The target is a TfoX/Sxy family protein from an unclassified Caulobacter, or possibly one domain of it. The site spans strands and loops, along with part of a helix, and the binder is a nanobody.

Target sequence: MSVSDAFGERARDLLAVAPDLRFRKMFGEIGAYSGDLFFALVADEAVWLKTDDVNEADFVEAGVPLFVYGEKDGKPMSLRYRRLPDAAWDDEDEARRWIGLGLDAARRAKAGKAGKGKKKPVKVDLGPGPWDG

Starting nanobody: QVQLVESGGGLVQAGGSLRLSCAASGFTSEIFAMYWYRQAPGKEREWVAAIMTLIGKTEYADSVKGRFTISRDNAKNTVYLQMNSLKPEDTAVYYCYVMIGYDYWGQGTQVTVSA

Structure prediction before any mutation:
């Protein structure tokens, strides 16, 4: 388990500035969607926002690390996500700014993969599995 | 449009192997998790294996640990279930499930393991 229930709730409250926020929990970690746009991870008691070539400089200037999830052949394995700066936890305007940067990166990624005529997904009840247990 | 297509099912002798595939198409955002479930006749659907697709973290139901391996080809948005040392009790319809902002299920592929 890499995210406590208490931290997960704090992250949900903070990320709620995103429209249509949806959490998907697996193995004690959380993926955050705005609608069908994946824009953030909640892991290692931190929030990690999606970055790209457009927004990454802001995160680097803020001095926040890249998300590292493991190691292969002595080298860190990473994703293009960076830690939410600490200022966002204490200032709602900062929270909106940083989360907005992550959402914009997700929107740019979706625009690059443009598809037409998406169907409404079918919702089903999940049986037993690792996300609850 | 969003589609999940399972393949690789069939009839196999006990002790044999099969590899199932689940190809996901029509998704325009990153996929957080993909799962395999199965349902034997007269039984409820049960979870078999899961993968956090961004980082490759995996987990298995106790009944299949050491015999089944879930994996992903990120370039193809495809998840595999390698099933080794198959037993008659593994006979079921196997379903792919994709979790993003919404939940998507495939139509299933039959696996039959004969004694």
């Amino acid at each position: 388990m890499s995210v406590s229930d208490a931290f997960g709730e704090r992250a949900r409250d903070l990320l709620a500035v995103a429209p249509d926020l949806r959490f998907r929990k697996m193995f004690g970690e959380i993926g955050a969607y705005s609608g069908d746009l994946f824009f953030a991870l909640v892991a290692d008691e931190a929030v990690w926002l999606k970055t790209d070539d457009v927004n990454e400089a802001d995160f680097v200037e803020a001095g926040v690390p890249l998300f590292v999830y493991g190691e292969k052949d002595g080298k860190p394995m990473s994703l293009r996500y960076r830690r939410l700066p600490d200022a966002a936890w204490d200032d709602e305007d900062e929270a909106r700014r940083w989360i907005g940067l992550g959402l914009d990166a997700a929107r740019r990624a979706k625009a690059g993969k443009a598809g037409k005529g998406k169907k409404k997904p079918v919702k089903v009840d999940l049986g037993p599995g690792p996300w609850d247990g | 449009q969003v589609q999940l297509v399972e393949s690789g099912g069939g009839l196999v002798q006990a002790g044999g192997s099969l590899r199932l595939s689940c190809a996901a198409s029509g998704f325009t955002s990153e996929i957080f998790a993909m799962y395999w479930y199965r349902q034997a006749p007269g039984k409820e659907r049960e979870w078999v294996a899961a993968i956090m697709t961004l980082i490759g973290k995996t987990e298995y139901a106790d009944s299949v640990k050491g015999r089944f391996t879930i994996s992903r080809d990120n370039a193809k948005n495809t998840v595999y279930l390698q099933m080794n040392s198959l037993k008659p009790e593994d006979t079921a319809v196997y379903y792919c499930y994709v979790m993003i902002g919404y939940d998507y299920w495939g139509q299933g592929t039959q696996v039959t393991v004969s004694a």

Numbering runs sequentially along each chain, not by an antibody scheme. Every structure and binding effect here is computed, and none is measured. Each variant is compared with the template, the best design up to that point.

## Y104F

Binder Y104, in CDR3, rests against target P121. Is binding predicted to be worse or better with Y104F?

Neither, so the template stays. F104 has no consistent target contact, and binder W47 and Y102 lose their packing against target P130 and P121. These peripheral contacts seem to contribute little.

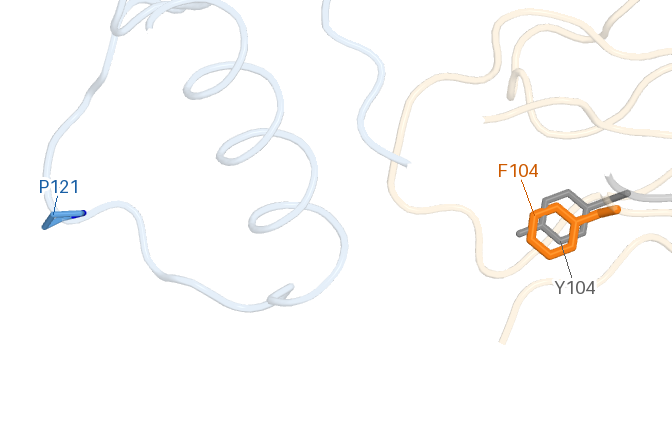
Y104F beside target P121, with the old side chain gray, the new one orange and target residues blue. The close-ups each come from a single predicted structure, whose polar contacts are dashed; the description keeps to bonds found in a majority of the models.

## I55N

Binder I55, in CDR2, packs against target Y69 and L79. How does I55N alter the way the binder recognises the target?

Predicted recognition worsens, and the mutation is dropped. The variant cannot be placed reliably on the target. A polar amide is probably a poor substitute for a hydrocarbon beside an aromatic ring and a leucine.

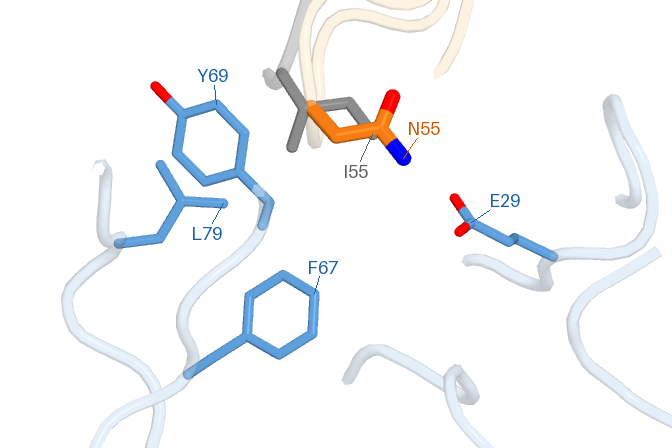
I55N laid onto the template's pose, near target Y69 and L79.

## L54E

Binder L54, also in CDR2, lies against target F38 and L79. With L54E, is binding tightened or loosened?

Loosened, the prediction suggests, so leucine stays. No clear binding mode emerges. Glutamate would likely have to shed water against these nonpolar side chains, neither of which can offset its charge.

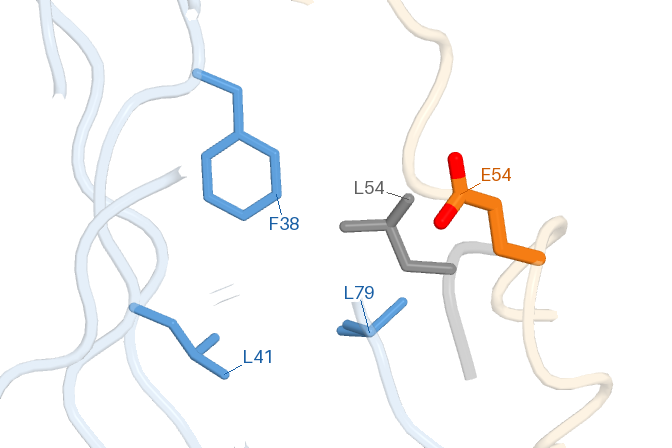
L54E with target F38, L41 and L79.

## Y35F

Binder Y35, in CDR1, contacts target M26, P130 and W131. Should Y35F go into the affinity-maturation round?

No; it is predicted to undermine binding, and the pose becomes uncertain. Only the hydroxyl is removed, and it makes no evident hydrogen bond to the target, so the contacts do not explain the loss.

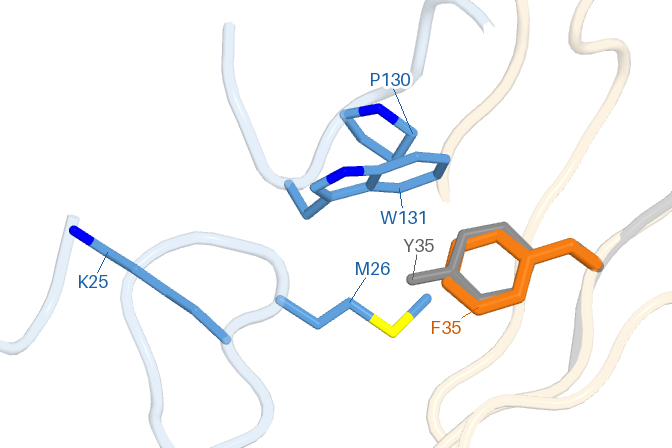
Y35F laid onto the template's pose, near target M26, P130 and W131.

## Y102R

Binder Y102, in CDR3, hydrogen-bonds to target R22 and packs against R22, D36 and P121. What happens to affinity when Y102R is introduced?

Predicted affinity rises, and this variant becomes the template. The binder shifts, leaving R102 only grazing target R22 and R24. An arginine beside other arginines offers no obvious attraction, so any benefit may come from the repositioning.

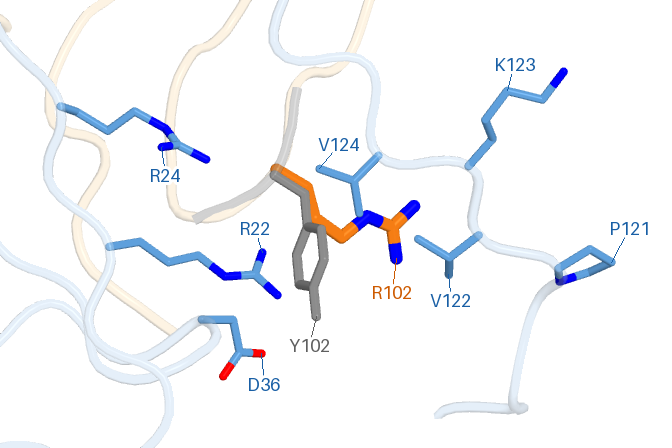
Y102R with target R22, R24, D36 and P121.

## E30H

Binder E30, in CDR1, forms a salt bridge with target K50, hydrogen-bonds to Y81 and packs against F38, while its backbone bonds to Y33. Is the E30H variant predicted to be the better binder?

No, it is predicted to be far worse and is set aside. Its placement is unreliable. Histidine lacks the negative charge that pairs with lysine, which probably accounts for much of the loss.

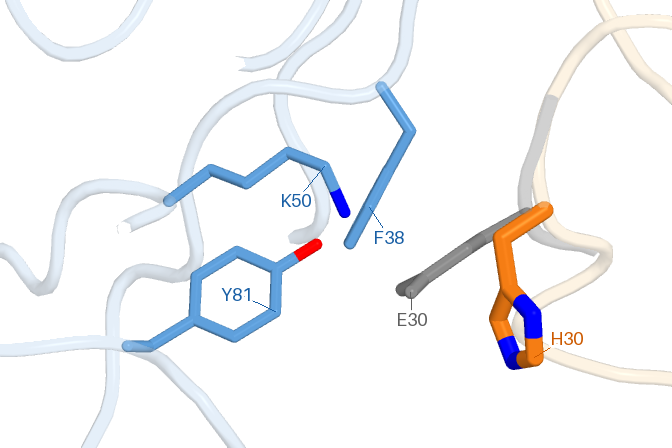
E30H laid onto the template's pose, near target F38, K50 and Y81.

## S29W

Binder S29, in CDR1, hydrogen-bonds to the backbone of target F38. Is binding worse or better with S29W?

Worse, by prediction, so serine remains. The variant finds no dependable pose. Tryptophan removes the small hydroxyl and probably cannot fit so close to the target's main chain.

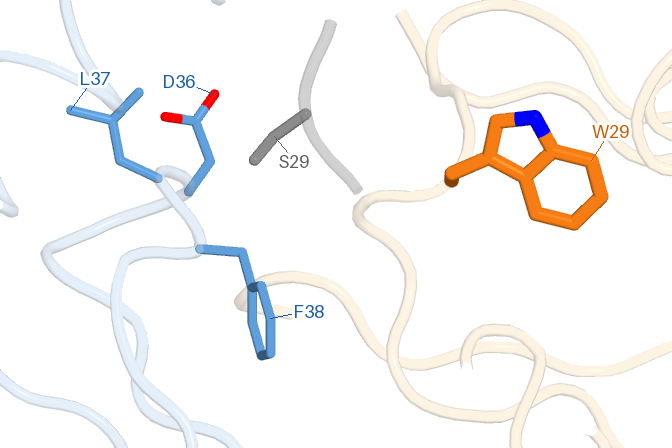
S29W laid onto the template's pose, near target D36, L37 and F38.

## D103V

Binder D103, in CDR3, only brushes target R24 in this template. How does D103V alter recognition?

Computed recognition worsens, and aspartate is kept. The pose moves and V103 makes no lasting contact, although binder K57 gains a salt bridge with target E29. A negative charge near R24 may help even without close pairing.

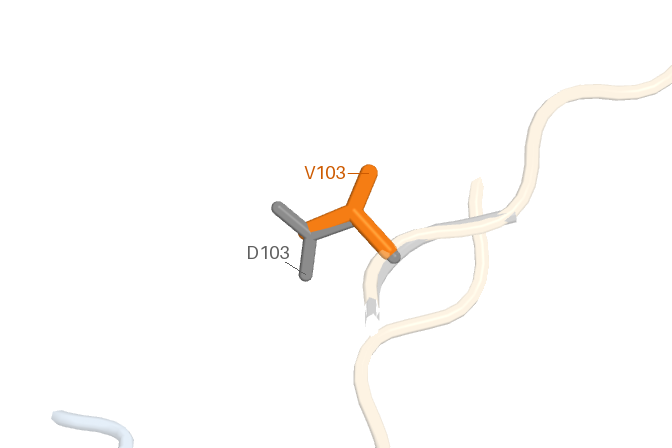
D103V with the old binder laid onto the new pose, and no target residue near enough to draw.

## A33G

Binder A33, in CDR1, sits against target M26. With A33G, is binding tightened or loosened?

Tightened, as modelled, and the mutation joins the template. G33 scarcely reaches M26, but the binder resettles. Binder A50 now packs against target F27, while binder M99 meets target M26 and makes a backbone hydrogen bond to Y33. Removing the methyl group may give the neighbours room to engage.

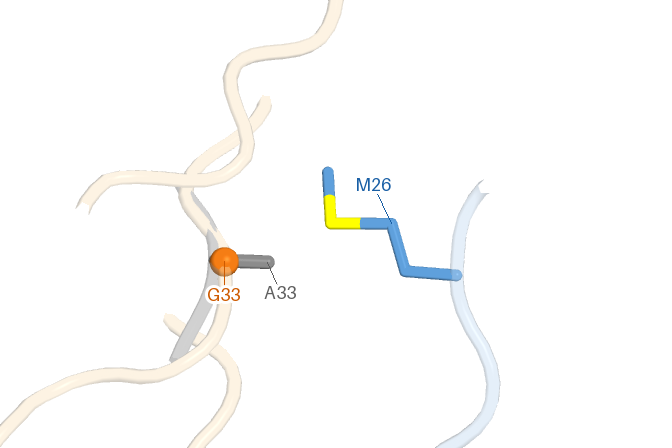
A33G beside target M26, with the old binder laid onto the new pose.

## I100A

Binder I100, in CDR3, packs against target Y33 and D36, and its backbone hydrogen-bonds to R24. Should I100A go into the affinity-maturation round?

Yes; it is predicted to boost binding greatly, and it is carried forward. A100 keeps the R24 bond and the Y33 packing in a shifted pose. Binder E30 loses its bond to target Y81, and binder M99 loses its newly gained contacts. The contacts alone do not explain the gain, but a smaller side chain may relieve crowding.

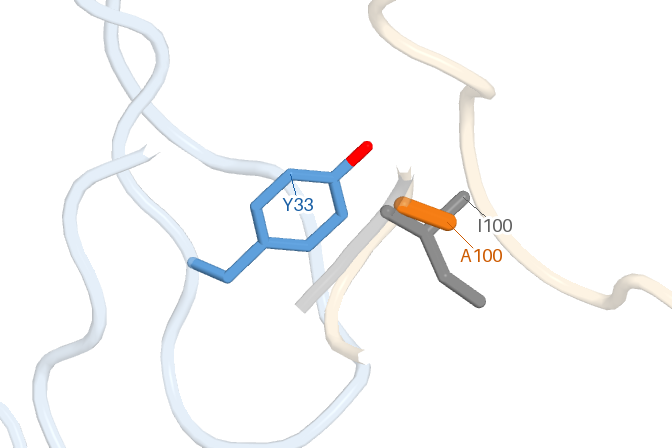
I100A beside target Y33, with the old binder laid onto the new pose.

## G33K

Binder G33 lies just within reach of target M26. What happens to affinity when G33K is introduced?

Predicted affinity falls sharply, so glycine stays. No trustworthy pose is found. With glycine ahead of alanine and lysine far behind glycine, this position appears to have little room, especially for a charged side chain.

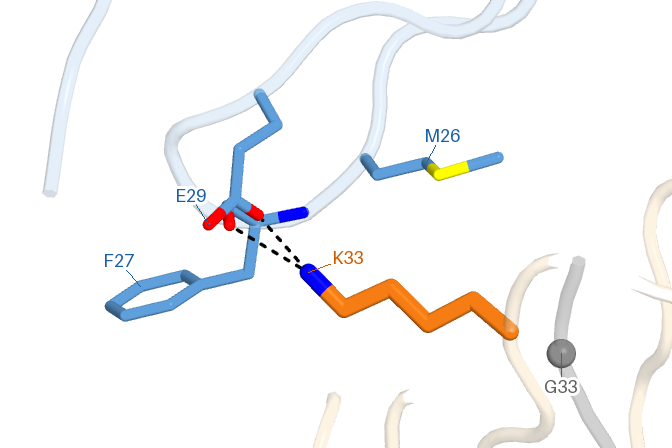
G33K with target M26, F27 and E29.

## D103P

In this template, binder D103 forms a salt bridge with target R24. Is the D103P variant predicted to be the better binder?

No, it is predicted to be much worse and is discarded. P103 has no stable contact, though the backbone of binder G101 gains a hydrogen bond to target R24. Like valine, proline removes the charge, and its ring may also strain the loop.

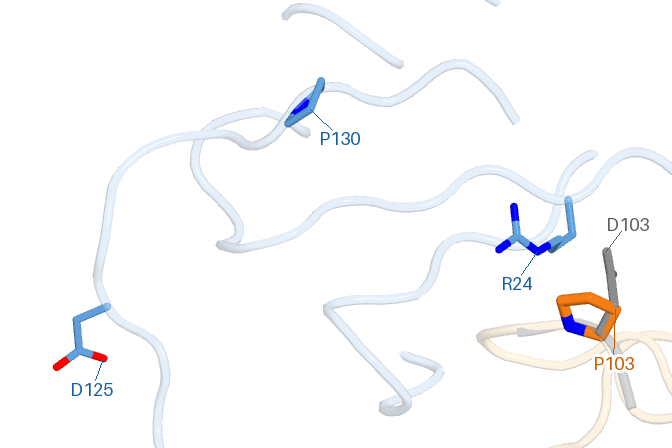
D103P with target R24, D125 and P130.

## M99L

Binder M99, in CDR3, leans on target R24. Is binding worse or better with M99L?

Neither; predicted binding is about the same, and the template is unchanged. L99 packs against both R24 and M26. Either medium-sized hydrophobic side chain seems adequate, and the added contact brings no clear benefit.

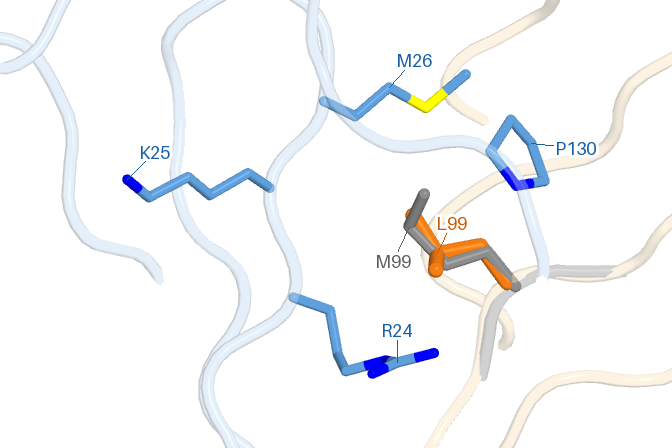
M99L with target R24, K25 and M26.

## I55F

Binder I55 still nestles against target Y69 and L79. How does I55F alter recognition?

Predicted recognition worsens greatly, and isoleucine is retained. The variant's position on the target is uncertain. Since both asparagine and phenylalanine fall short, this spot probably needs the right shape as well as hydrophobicity.

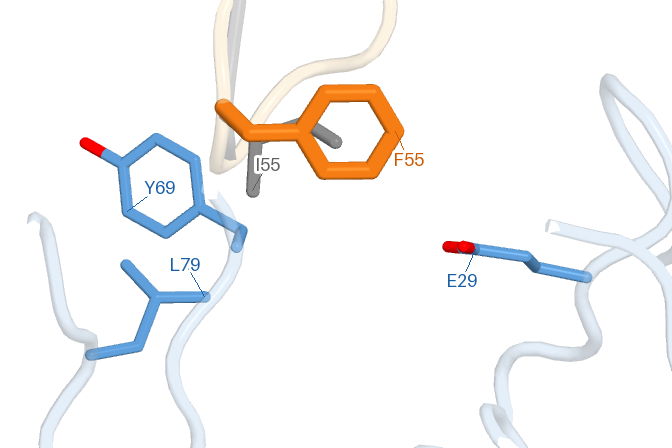
I55F laid onto the template's pose, near target E29, Y69 and L79.

## Y97F

Binder Y97, at the base of CDR3, lightly touches target R24. With Y97F, is binding tightened or loosened?

Seemingly neither in the prediction, so the template stands. F97 makes no persistent contact, while binder M99 regains its packing against target M26. The hydroxyl appears dispensable.

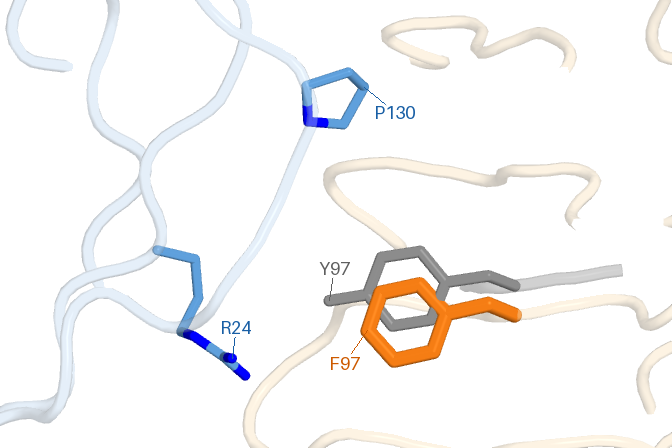
Y97F with target R24 and P130.

## What the predictions favor

The best design carries A33G + I100A + Y102R. It is predicted to bind far better than the starting nanobody, and its interface is modelled with confidence.

Final nanobody: QVQLVESGGGLVQAGGSLRLSCAASGFTSEIFGMYWYRQAPGKEREWVAAIMTLIGKTEYADSVKGRFTISRDNAKNTVYLQMNSLKPEDTAVYYCYVMAGRDYWGQGTQVTVSA

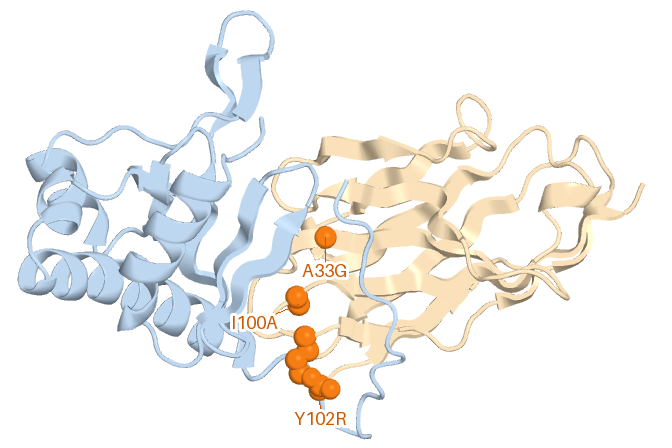
The final complex, with the target pale blue, the binder pale orange and side chains that differ from the start as orange spheres.

The predictions favor a hydrophobic core in CDR1 and CDR2. Binder F32, though never varied, lies across the target's strands, contacting M26, Y33, F38 and their neighbours. Binder A50 and M52 pack against target F27. Binder L54 and I55 suit the patch formed by target F38, Y69 and L79, where aliphatic side chains are preferred to the polar, charged or aromatic ones tried.

Around this core, the predictions favor acidic residues facing the target's basic ones. Binder D103 pairs with target R24, and binder E30 pairs with a lysine, K50 at the start and K113 in the final model. Binder S29 supplies a small hydroxyl for the backbone of target F38, while the backbones of binder A100 and G101 bond to target R24 and R22.

Small residues do best at binder positions 33 and 100. Tyrosine at 35 and arginine at 102 are favored for reasons the contacts leave unclear, while 97, 99 and 104 tolerate conservative swaps. The changes to avoid are added bulk at binder 29, 33 or 55, polarity at 54 or 55, and loss of the acid at 30 or 103.